Shaping a minibinder against an 8-oxo-dGTP diphosphatase

The starting design is a helical minibinder of 79 residues that rests its third and fourth helices against an 8-oxo-dGTP diphosphatase from an Acidobacteriota bacterium. Nothing here is measured in a lab: every structure and every outcome is a computed prediction.

Target sequence: MTQAEIVVALIVNVEGRFLFQKRHALNPVMPNLWELPGGKKESDETSLEGVKREVLEELGISGLDWEPILPSLEPQQGEGRFLGLYRTRFEGTFITSLSWGWFTAAEALRLQLPDLTRELISDLLPGT

Starting binder sequence: SLKEELISILERVAAENPSLAERAREIIRELRRYRGLSPIKAFRYLQEMFRAGLLSEREFEELSREVAEEARRRFRRRR

The predicted pose of the binder on its target:
Amino acid sequence: MTQAEIVVALIVNVEGRFLFQKRHALNPVMPNLWELPGGKKESDETSLEGVKREVLEELGISGLDWEPILPSLEPQQGEGRFLGLYRTRFEGTFITSLSWGWFTAAEALRLQLPDLTRELISDLLPGT
Amino acid sequence: SLKEELISILERVAAENPSLAERAREIIRELRRYRGLSPIKAFRYLQEMFRAGLLSEREFEELSREVAEEARRRFRRRR
């Protein structure tokens, strides 16, 4: 009855660029695609706690102020996954074993992205 | 639609509250530029409207639930 949820971090620097990491070539899921930091939420945490945990695990950073970009959702019975989406500003250094880069939304749309990530980034552009 | 619901609420607020009418009408003009409203944009407007006193707490909660449902439908279709 636990429903899996994905949590995703929009980490933005002072230039308005978003932090992306490249999935490991040996990753069994979507290898070599670029993605936003994040992962599966665990059943014993809130979505906010999950995004903080994933960012700490992946990048070694904490103590950030997060804002939700989508409302918190209660799982609906029988529904598939949902998305916790949070934004923060960050200016420091971080540690990762993955390739990474800072991209504007427009630049990121030129990367090889999972479909969900492409849709999220597209929604951040000005206009429709 | 969420866009039409937001506009309807803003029209009522503008009619009933002269001190809020200018802000409400400004938001109506912005909303009318969109053909549809993505869940991310919709939530941003809900938060702005709530902070500006243009939505009751009940309205904010109800509309946020609608945004969440739309986001869920959108992301399920991507599976």

On the binder's third helix, Ile40 lies against the target's Ile69, Leu70 and Leu85, Phe43 covers the target loop from Pro68 to Pro71, and Lys41 hydrogen bonds to the target backbone at Asp123 and Leu125. On the fourth helix, Ser64, Val67 and Ala68 gather around the target's Pro71, while Phe75 meets its Leu83, Leu116 and Leu120. The binder's Arg74, Arg76 and Arg78 form salt bridges with acidic target residues. Each candidate is made from, and compared with, the best design so far, called the parent sequence.

The first candidate changes Arg74 to Tyr. The predicted effect on binding, judged against the parent sequence, is a reduction. Arg74 forms salt bridges with the target's Glu119 and Asp123, and with tyrosine there the binder has no reliable placement. Losing the positive charge beside two carboxylates is the likely cause.

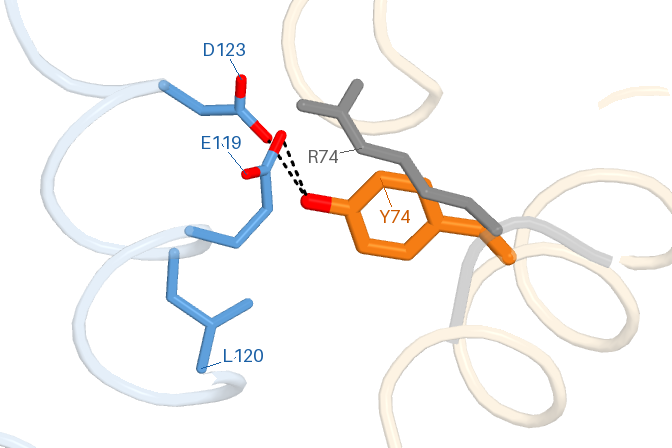
Arg74 to Tyr near the target's Glu119, Leu120 and Asp123, with the old side chain in gray, the new one in orange and target residues in blue. Here and below, any dashes link polar atoms that lie close in one sampled model; the text counts only contacts that most of the models share.

The next candidate combines Val67 to Ser, Glu69 to Leu, Arg74 to Leu and Phe75 to Ser, all on the fourth helix. In this binder, the set is predicted to reduce binding sharply. No dependable arrangement of the complex emerges. Glu69 has no steady contact to lose, but the other mutations remove the salt bridges of Arg74 and put small polar serines against the target's Pro71 and leucines. Any of these could contribute.

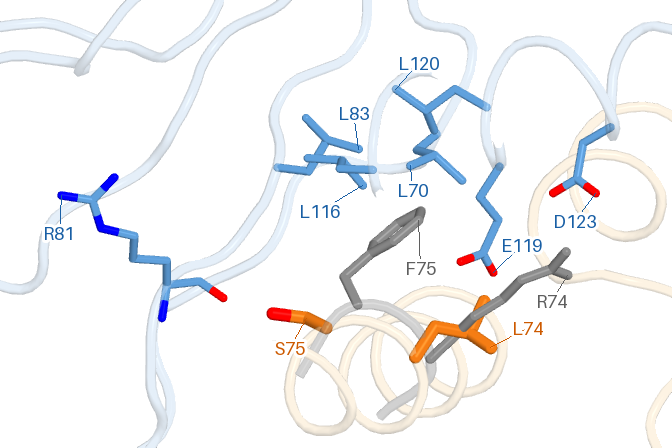
Phe75 to Ser and Arg74 to Leu, laid onto the parent's pose, near the target's Leu83, Leu116, Glu119, Leu120 and Asp123.

At the binder's tip, a candidate changes Arg79 to Leu. Its predicted hold on the target is about equal to that of the parent sequence. Arg79 has no steady partner, whereas the leucine touches the target's Arg81 and Leu116 and makes a backbone hydrogen bond to Arg81. The binder's Arg78 also reaches the target's Asp115. These extra contacts bring no clear benefit, perhaps because a chain end is mobile, and the mutation is not kept.

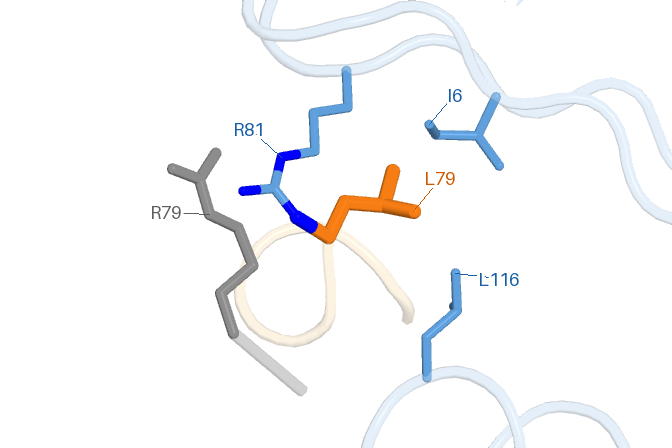
Arg79 to Leu, with the old binder laid onto the new pose, beside the target's Ile6, Arg81 and Leu116.

Another candidate pairs Phe43 to Asp with Val67 to Glu. The predicted verdict is greatly reduced binding. Both original side chains lie against the target's Pro71, and Phe43 also covers its Pro68, Ile69 and Leu70. The binder now finds no convincing position, plausibly because carboxylates pressed against a nonpolar surface give up water and get no partner in return.

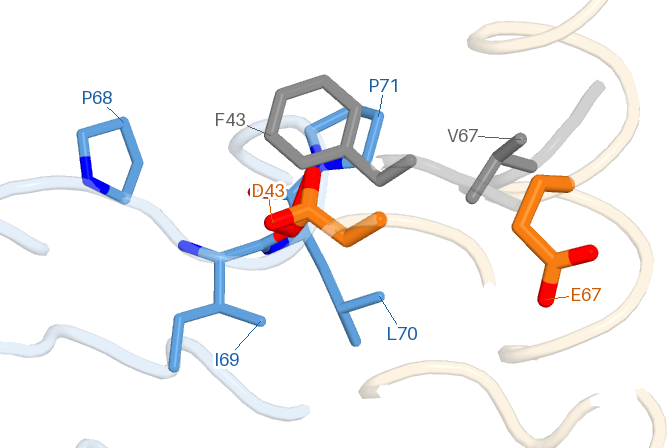
Phe43 to Asp and Val67 to Glu beside the target's Pro68, Ile69, Leu70 and Pro71.

Phe75 to Tyr together with Arg78 to Leu is expected to improve binding greatly. Tyr75 keeps the phenylalanine's contacts with the target's Leu83, Leu116 and Leu120, adds Leu70, Glu119 and Asp123, and hydrogen bonds to Asp123. Tyrosine seems well suited to a hydrophobic patch with an acidic rim, since its ring serves one and its hydroxyl the other. In the binder's tail, Leu78 trades a salt bridge with the target's Glu119 for packing against Leu116. The two mutations cannot be credited separately, and both enter the new parent sequence.

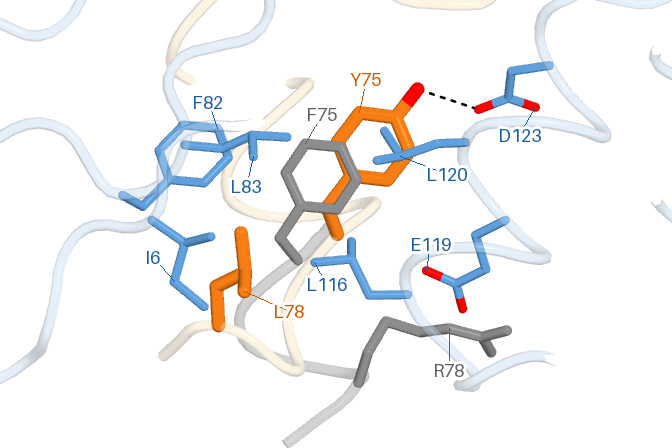
Phe75 to Tyr and Arg78 to Leu among the target's Leu83, Leu116, Glu119, Leu120 and Asp123.

Next comes Phe43 to Lys on its own. The computed effect on binding, relative to the parent sequence, is a large reduction. The ring that covers the target's Pro68 to Pro71 gives way to a flexible, charged chain, and the complex can no longer be modelled with confidence. This loop appears to need a broad nonpolar partner.

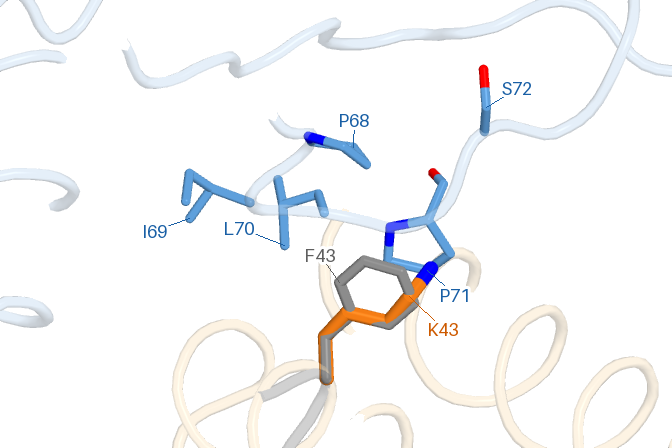
Phe43 to Lys, laid onto the parent's pose, along the target loop from Pro68 to Ser72.

In this binder, Ile40 to Leu with Arg74 to Glu is predicted to reduce binding severely. In the parent, Ile40 nestles among the target's Ile69, Leu70, Leu85 and Leu124, and Arg74 pairs with its Asp123. The candidate has no trustworthy pose. Glutamate probably turns attraction to Asp123 into repulsion, and leucine's different branching may fit less well, but the two effects are not separated.

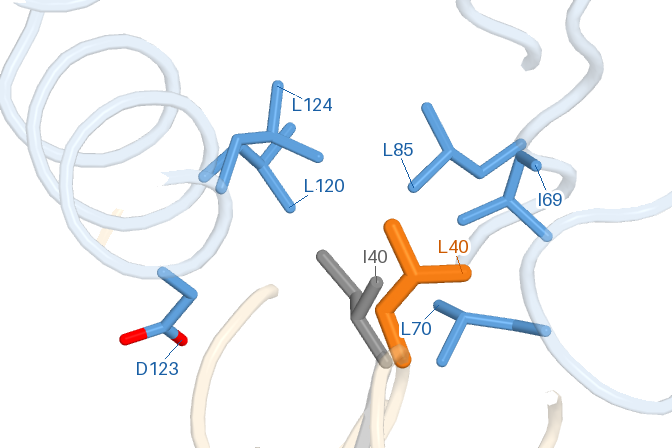
Ile40 to Leu, laid onto the parent's pose, near the target's Ile69, Leu70, Leu85 and Leu124.

A further candidate carries Ser38 to Asp, Ile40 to Val, Arg72 to Met and Arg74 to Tyr. Its predicted binding is far worse than that of the parent sequence. Again the placement is uncertain. The binder's Ser38 and Arg74 both contact the target's Asp123, so the set adds a negative charge near that carboxylate while removing a positive one. It also shortens the side chain at position 40 and replaces Arg72, which only grazes the target in this parent. No single cause can be picked out.

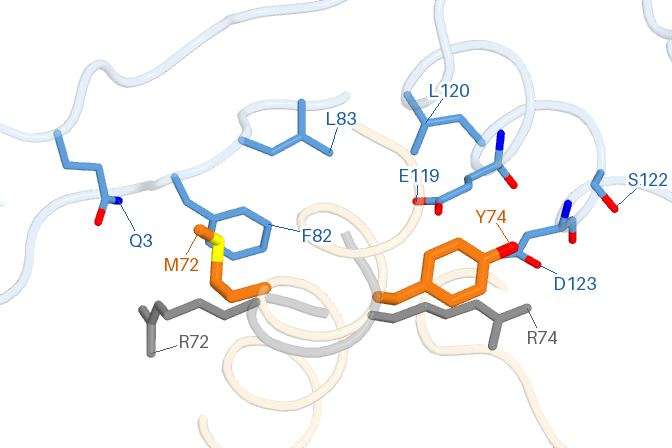
Arg72 to Met and Arg74 to Tyr, laid onto the parent's pose, near the target's Phe82, Leu83, Glu119 and Asp123.

The combination of Arg35 to Leu, Arg65 to Lys, Ala68 to Leu and Tyr75 to Trp is expected to weaken binding greatly. In the parent, Arg35 touches the target's Thr128, Arg65 its Leu73, and Ala68 its Pro71 and Leu73. No well-defined complex is found for the candidate. Leucine may crowd the space that alanine fills, and tryptophan is bulkier than tyrosine and lacks the hydroxyl for the target's Asp123, though neither idea is tested alone.

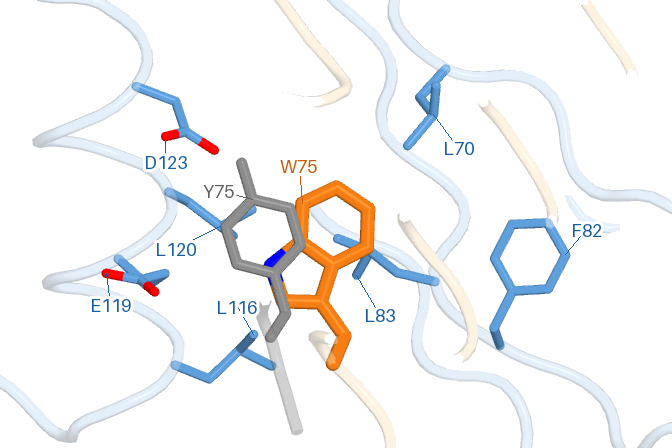
Tyr75 to Trp among the target's Leu70, Leu83, Leu116, Leu120 and Asp123.

For Leu78 to His, the predicted verdict is improved binding. This tail residue moves from the target's Leu116 to its Asp115, and the binder's Arg74 shifts its packing from Asp123 to Glu119. A polar ring may be comfortable beside aspartate, but no new hydrogen bond appears and the contacts do not fully explain the gain. His78 joins the parent sequence.

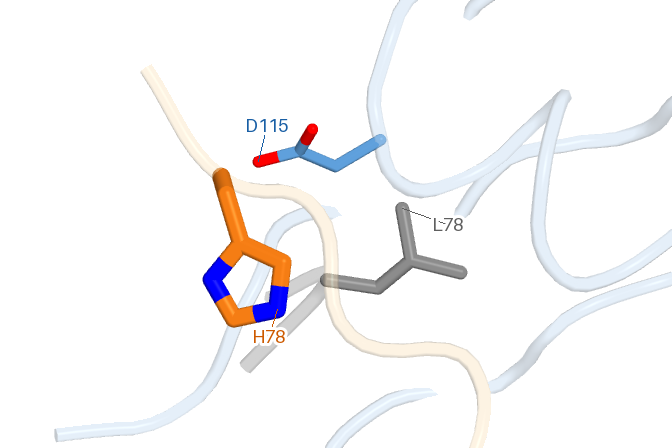
Leu78 to His, with the old binder laid onto the new pose, next to the target's Asp115.

The following candidate brings together Leu20 to Lys, Arg35 to Pro, Arg76 to Gly and His78 to Leu. The predicted effect on binding, judged against the parent sequence, is an improvement. Lys20, on the second helix, has no steady target contact, and Pro35 only brushes the target's Gly127. Gly76 replaces an arginine with only faint contacts and forms a backbone-to-backbone hydrogen bond with the target's Arg81. The restored Leu78 also makes a backbone hydrogen bond to Arg81 and lies against the target's Asp115, Leu116 and Glu119.

Further up the fourth helix, Arg65 now touches the target's Gln76, and Ala68 and Glu69 reach its Pro75. Glycine may let the binder's end settle closer, which could explain why leucine now serves at position 78, but the credit belongs to the set. All four mutations are carried forward.

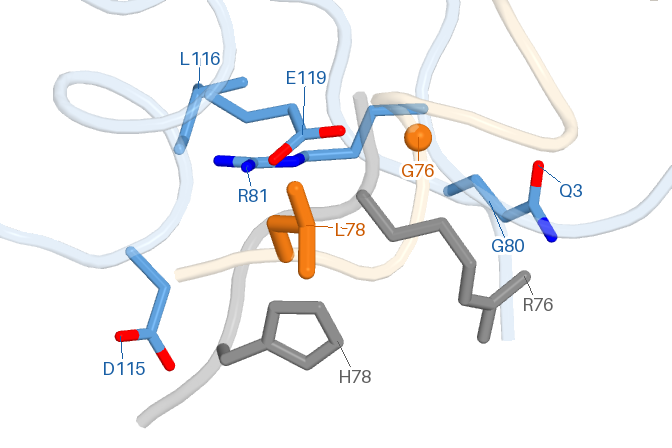
His78 to Leu and Arg76 to Gly near the target's Gly80, Arg81, Asp115, Leu116 and Glu119.

In this binder, Arg72 to His is predicted to reduce binding. In the current parent, Arg72 lies along the target's Pro75, Gly78, Glu79 and Gly80 and hydrogen bonds to the backbone of both glycines. Histidine instead touches the target's Arg81, and the binder's Ala68 and Glu69 lose Pro75, with Glu69 also losing a hydrogen bond to the target's Gln77. Arginine's reach and multiple donors seem to hold this loop against the helix.

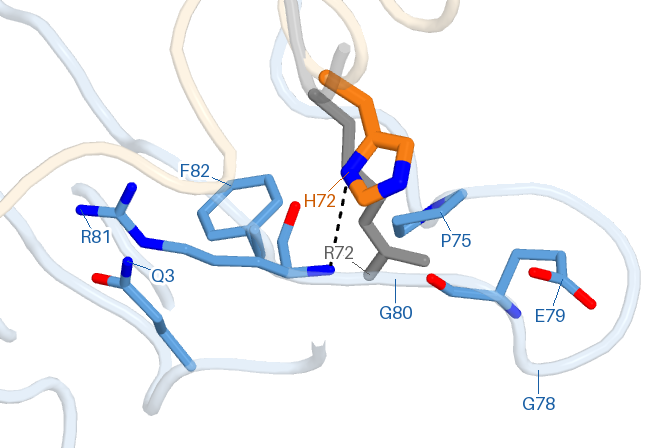
Arg72 to His beside the target's Pro75 and the stretch from Gly78 to Phe82.

With Lys41 to Leu and Tyr75 to His, predicted binding is far worse than that of the parent sequence. Lys41 hydrogen bonds to the target backbone at Asp123, Leu125 and Thr128, which leucine's side chain cannot do. Histidine is shorter and more polar than tyrosine and would probably cover the target's leucines less well. The candidate has no reliable placement, and either mutation could be responsible.

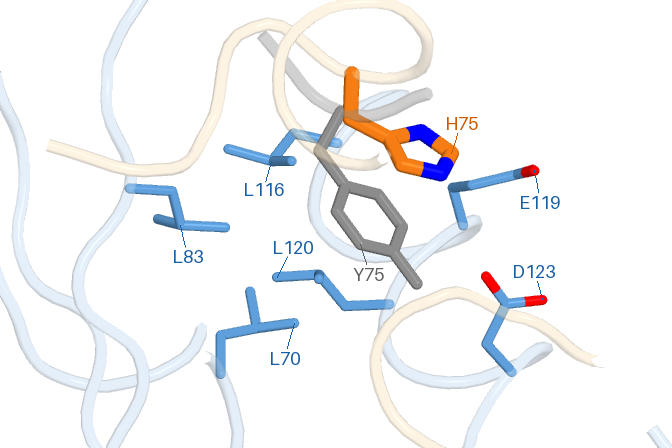
Tyr75 to His, laid onto the parent's pose, among the target's Leu70, Leu83, Leu116, Leu120 and Asp123.

Phe43 to Leu is expected to weaken binding greatly. The binder adopts a different pose, in which Leu43 meets the target's Leu70 and Phe82 instead of spanning Pro68 to Pro71. Since leucine is also hydrophobic, the size and flat face of the ring probably matter as well. Aromatic rings often stack well against proline.

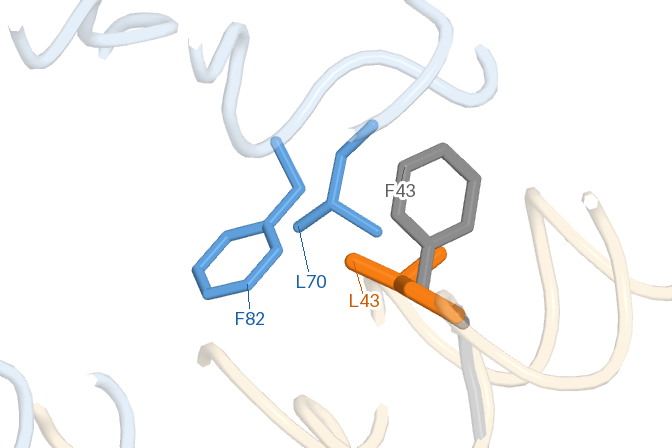
Phe43 to Leu, with the old binder laid onto the new pose, near the target's Leu70 and Phe82.

The predicted verdict on Arg72 to Ile is greatly reduced binding. Isoleucine has no side-chain donor for the backbone of the target's Gly78 and Gly80, and it rests against Arg81 instead. The binder shifts, and even distant Lys41 loses hydrogen bonds to the target's Leu125 and Thr128. This suggests that Arg72 helps set the position of the whole binder.

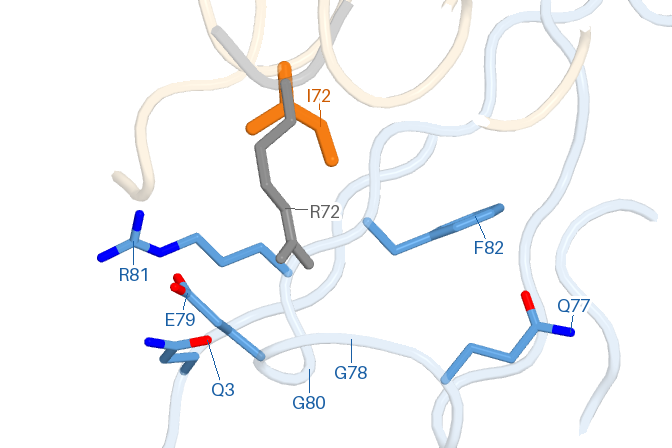
Arg72 to Ile beside the target stretch from Gln77 to Phe82.

Another candidate joins Tyr34 to Gln with Arg79 to Ser. The computed effect on binding, against the parent sequence, is a reduction. In a binder loop, Tyr34 lies on the target's Gly127 and Thr128, which glutamine only skims. Ser79 keeps the backbone hydrogen bonds to the target's Asp115 and Leu116, while the fourth helix loses contacts with the target's Pro75 and Gln76. The lost ring is a plausible cause, though it is not isolated.

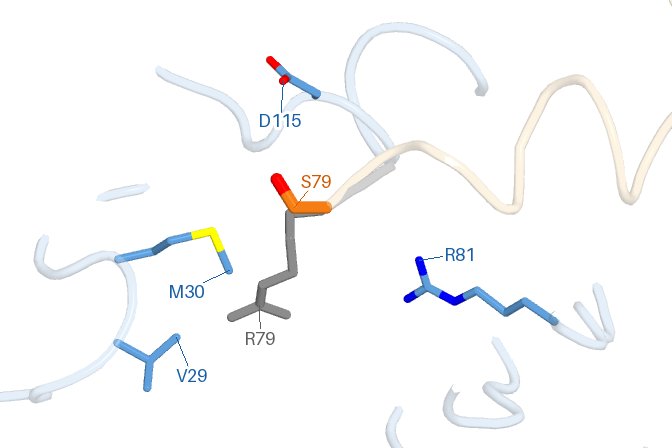
Arg79 to Ser near the target's Val29, Met30, Arg81 and Asp115.

In this binder, Arg72 to Tyr is predicted to reduce binding sharply. The ring settles on the target's Arg81 and Phe82, giving up the hydrogen bonds to Gly78 and Gly80. As the binder shifts, Lys41 loses bonds to the target's Leu125 and Thr128, and Phe43 loses the target's Pro68. Bulk and a single hydroxyl apparently cannot stand in for arginine's guanidinium group.

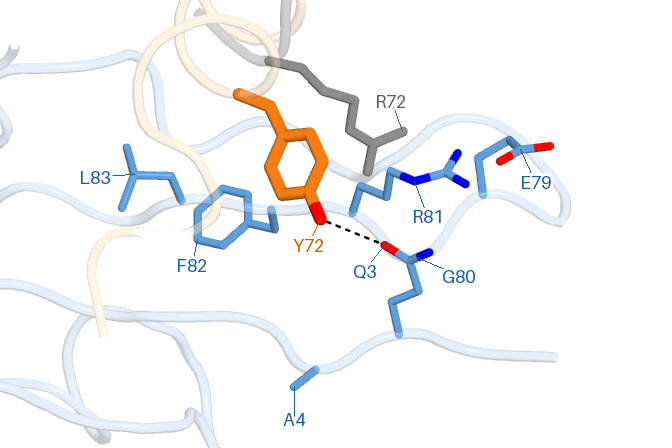
Arg72 to Tyr near the target's Glu79, Gly80, Arg81, Phe82 and Leu83.

For Phe43 to Met with Ser64 to Ala, predicted binding is far worse than that of the parent sequence. Methionine keeps only the target's Pro71 from the stretch that phenylalanine covers, and Ala64 hardly reaches that proline. The fourth helix also loses contacts with the target's Pro75 and Gln76. The result fits a need for the ring at position 43, although the serine may contribute too.

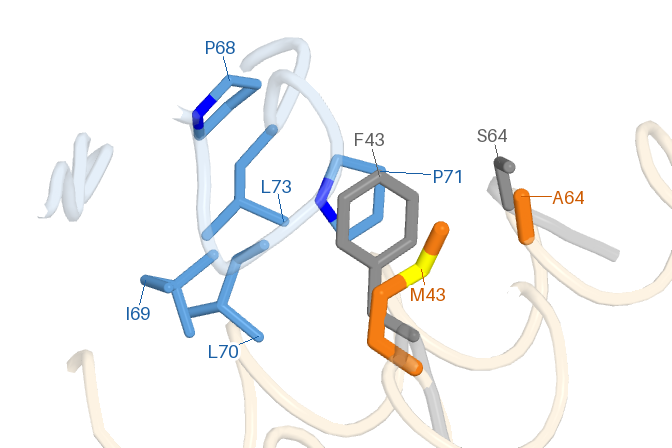
Phe43 to Met and Ser64 to Ala beside the target's Pro68, Ile69, Leu70, Pro71 and Leu73.

The best design overall differs from the start by Leu20 to Lys, Arg35 to Pro, Phe75 to Tyr, Arg76 to Gly and Arg78 to Leu. It is predicted to bind far better than the starting design, and its interface is modelled with confidence.

Final binder sequence: SLKEELISILERVAAENPSKAERAREIIRELRRYPGLSPIKAFRYLQEMFRAGLLSEREFEELSREVAEEARRRYGRLR

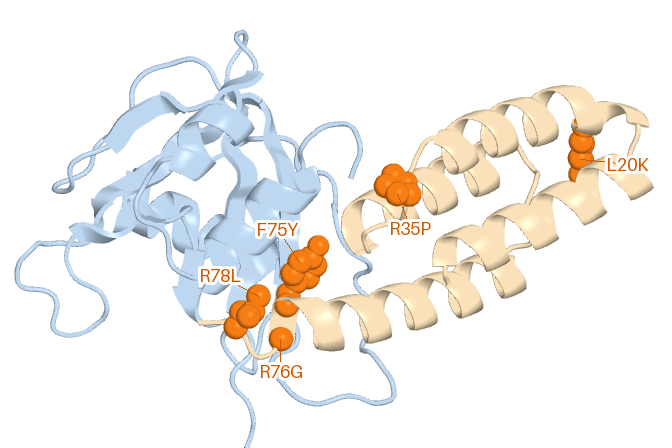
The whole final complex, with the target in pale blue, the binder in pale orange and the side chains that differ from the start as orange spheres.

Against this target, the predictions favor a hydrophobic center with well-placed polar contacts around it. The binder needs phenylalanine at position 43, over the target's Pro68 to Pro71, and arginine at 72, reaching the backbone of the target's Gly78 and Gly80. Single mutations support both, as they do arginine at 74, facing the target's Glu119 and Asp123. On evidence from combined mutations, the predictions also favor Tyr75 between the target's leucines and Asp123, Ile40 in the neighboring hydrophobic patch, and Lys41 and Tyr34 against the target's C-terminal end. Gly76 with Leu78 suits a close backbone approach to the target's Arg81, while the side chain at binder position 79 seems to matter less. The changes to avoid are charged or non-aromatic side chains at binder position 43, loss of the arginine at 72 or 74, and probably any added negative charge near the target's Asp123.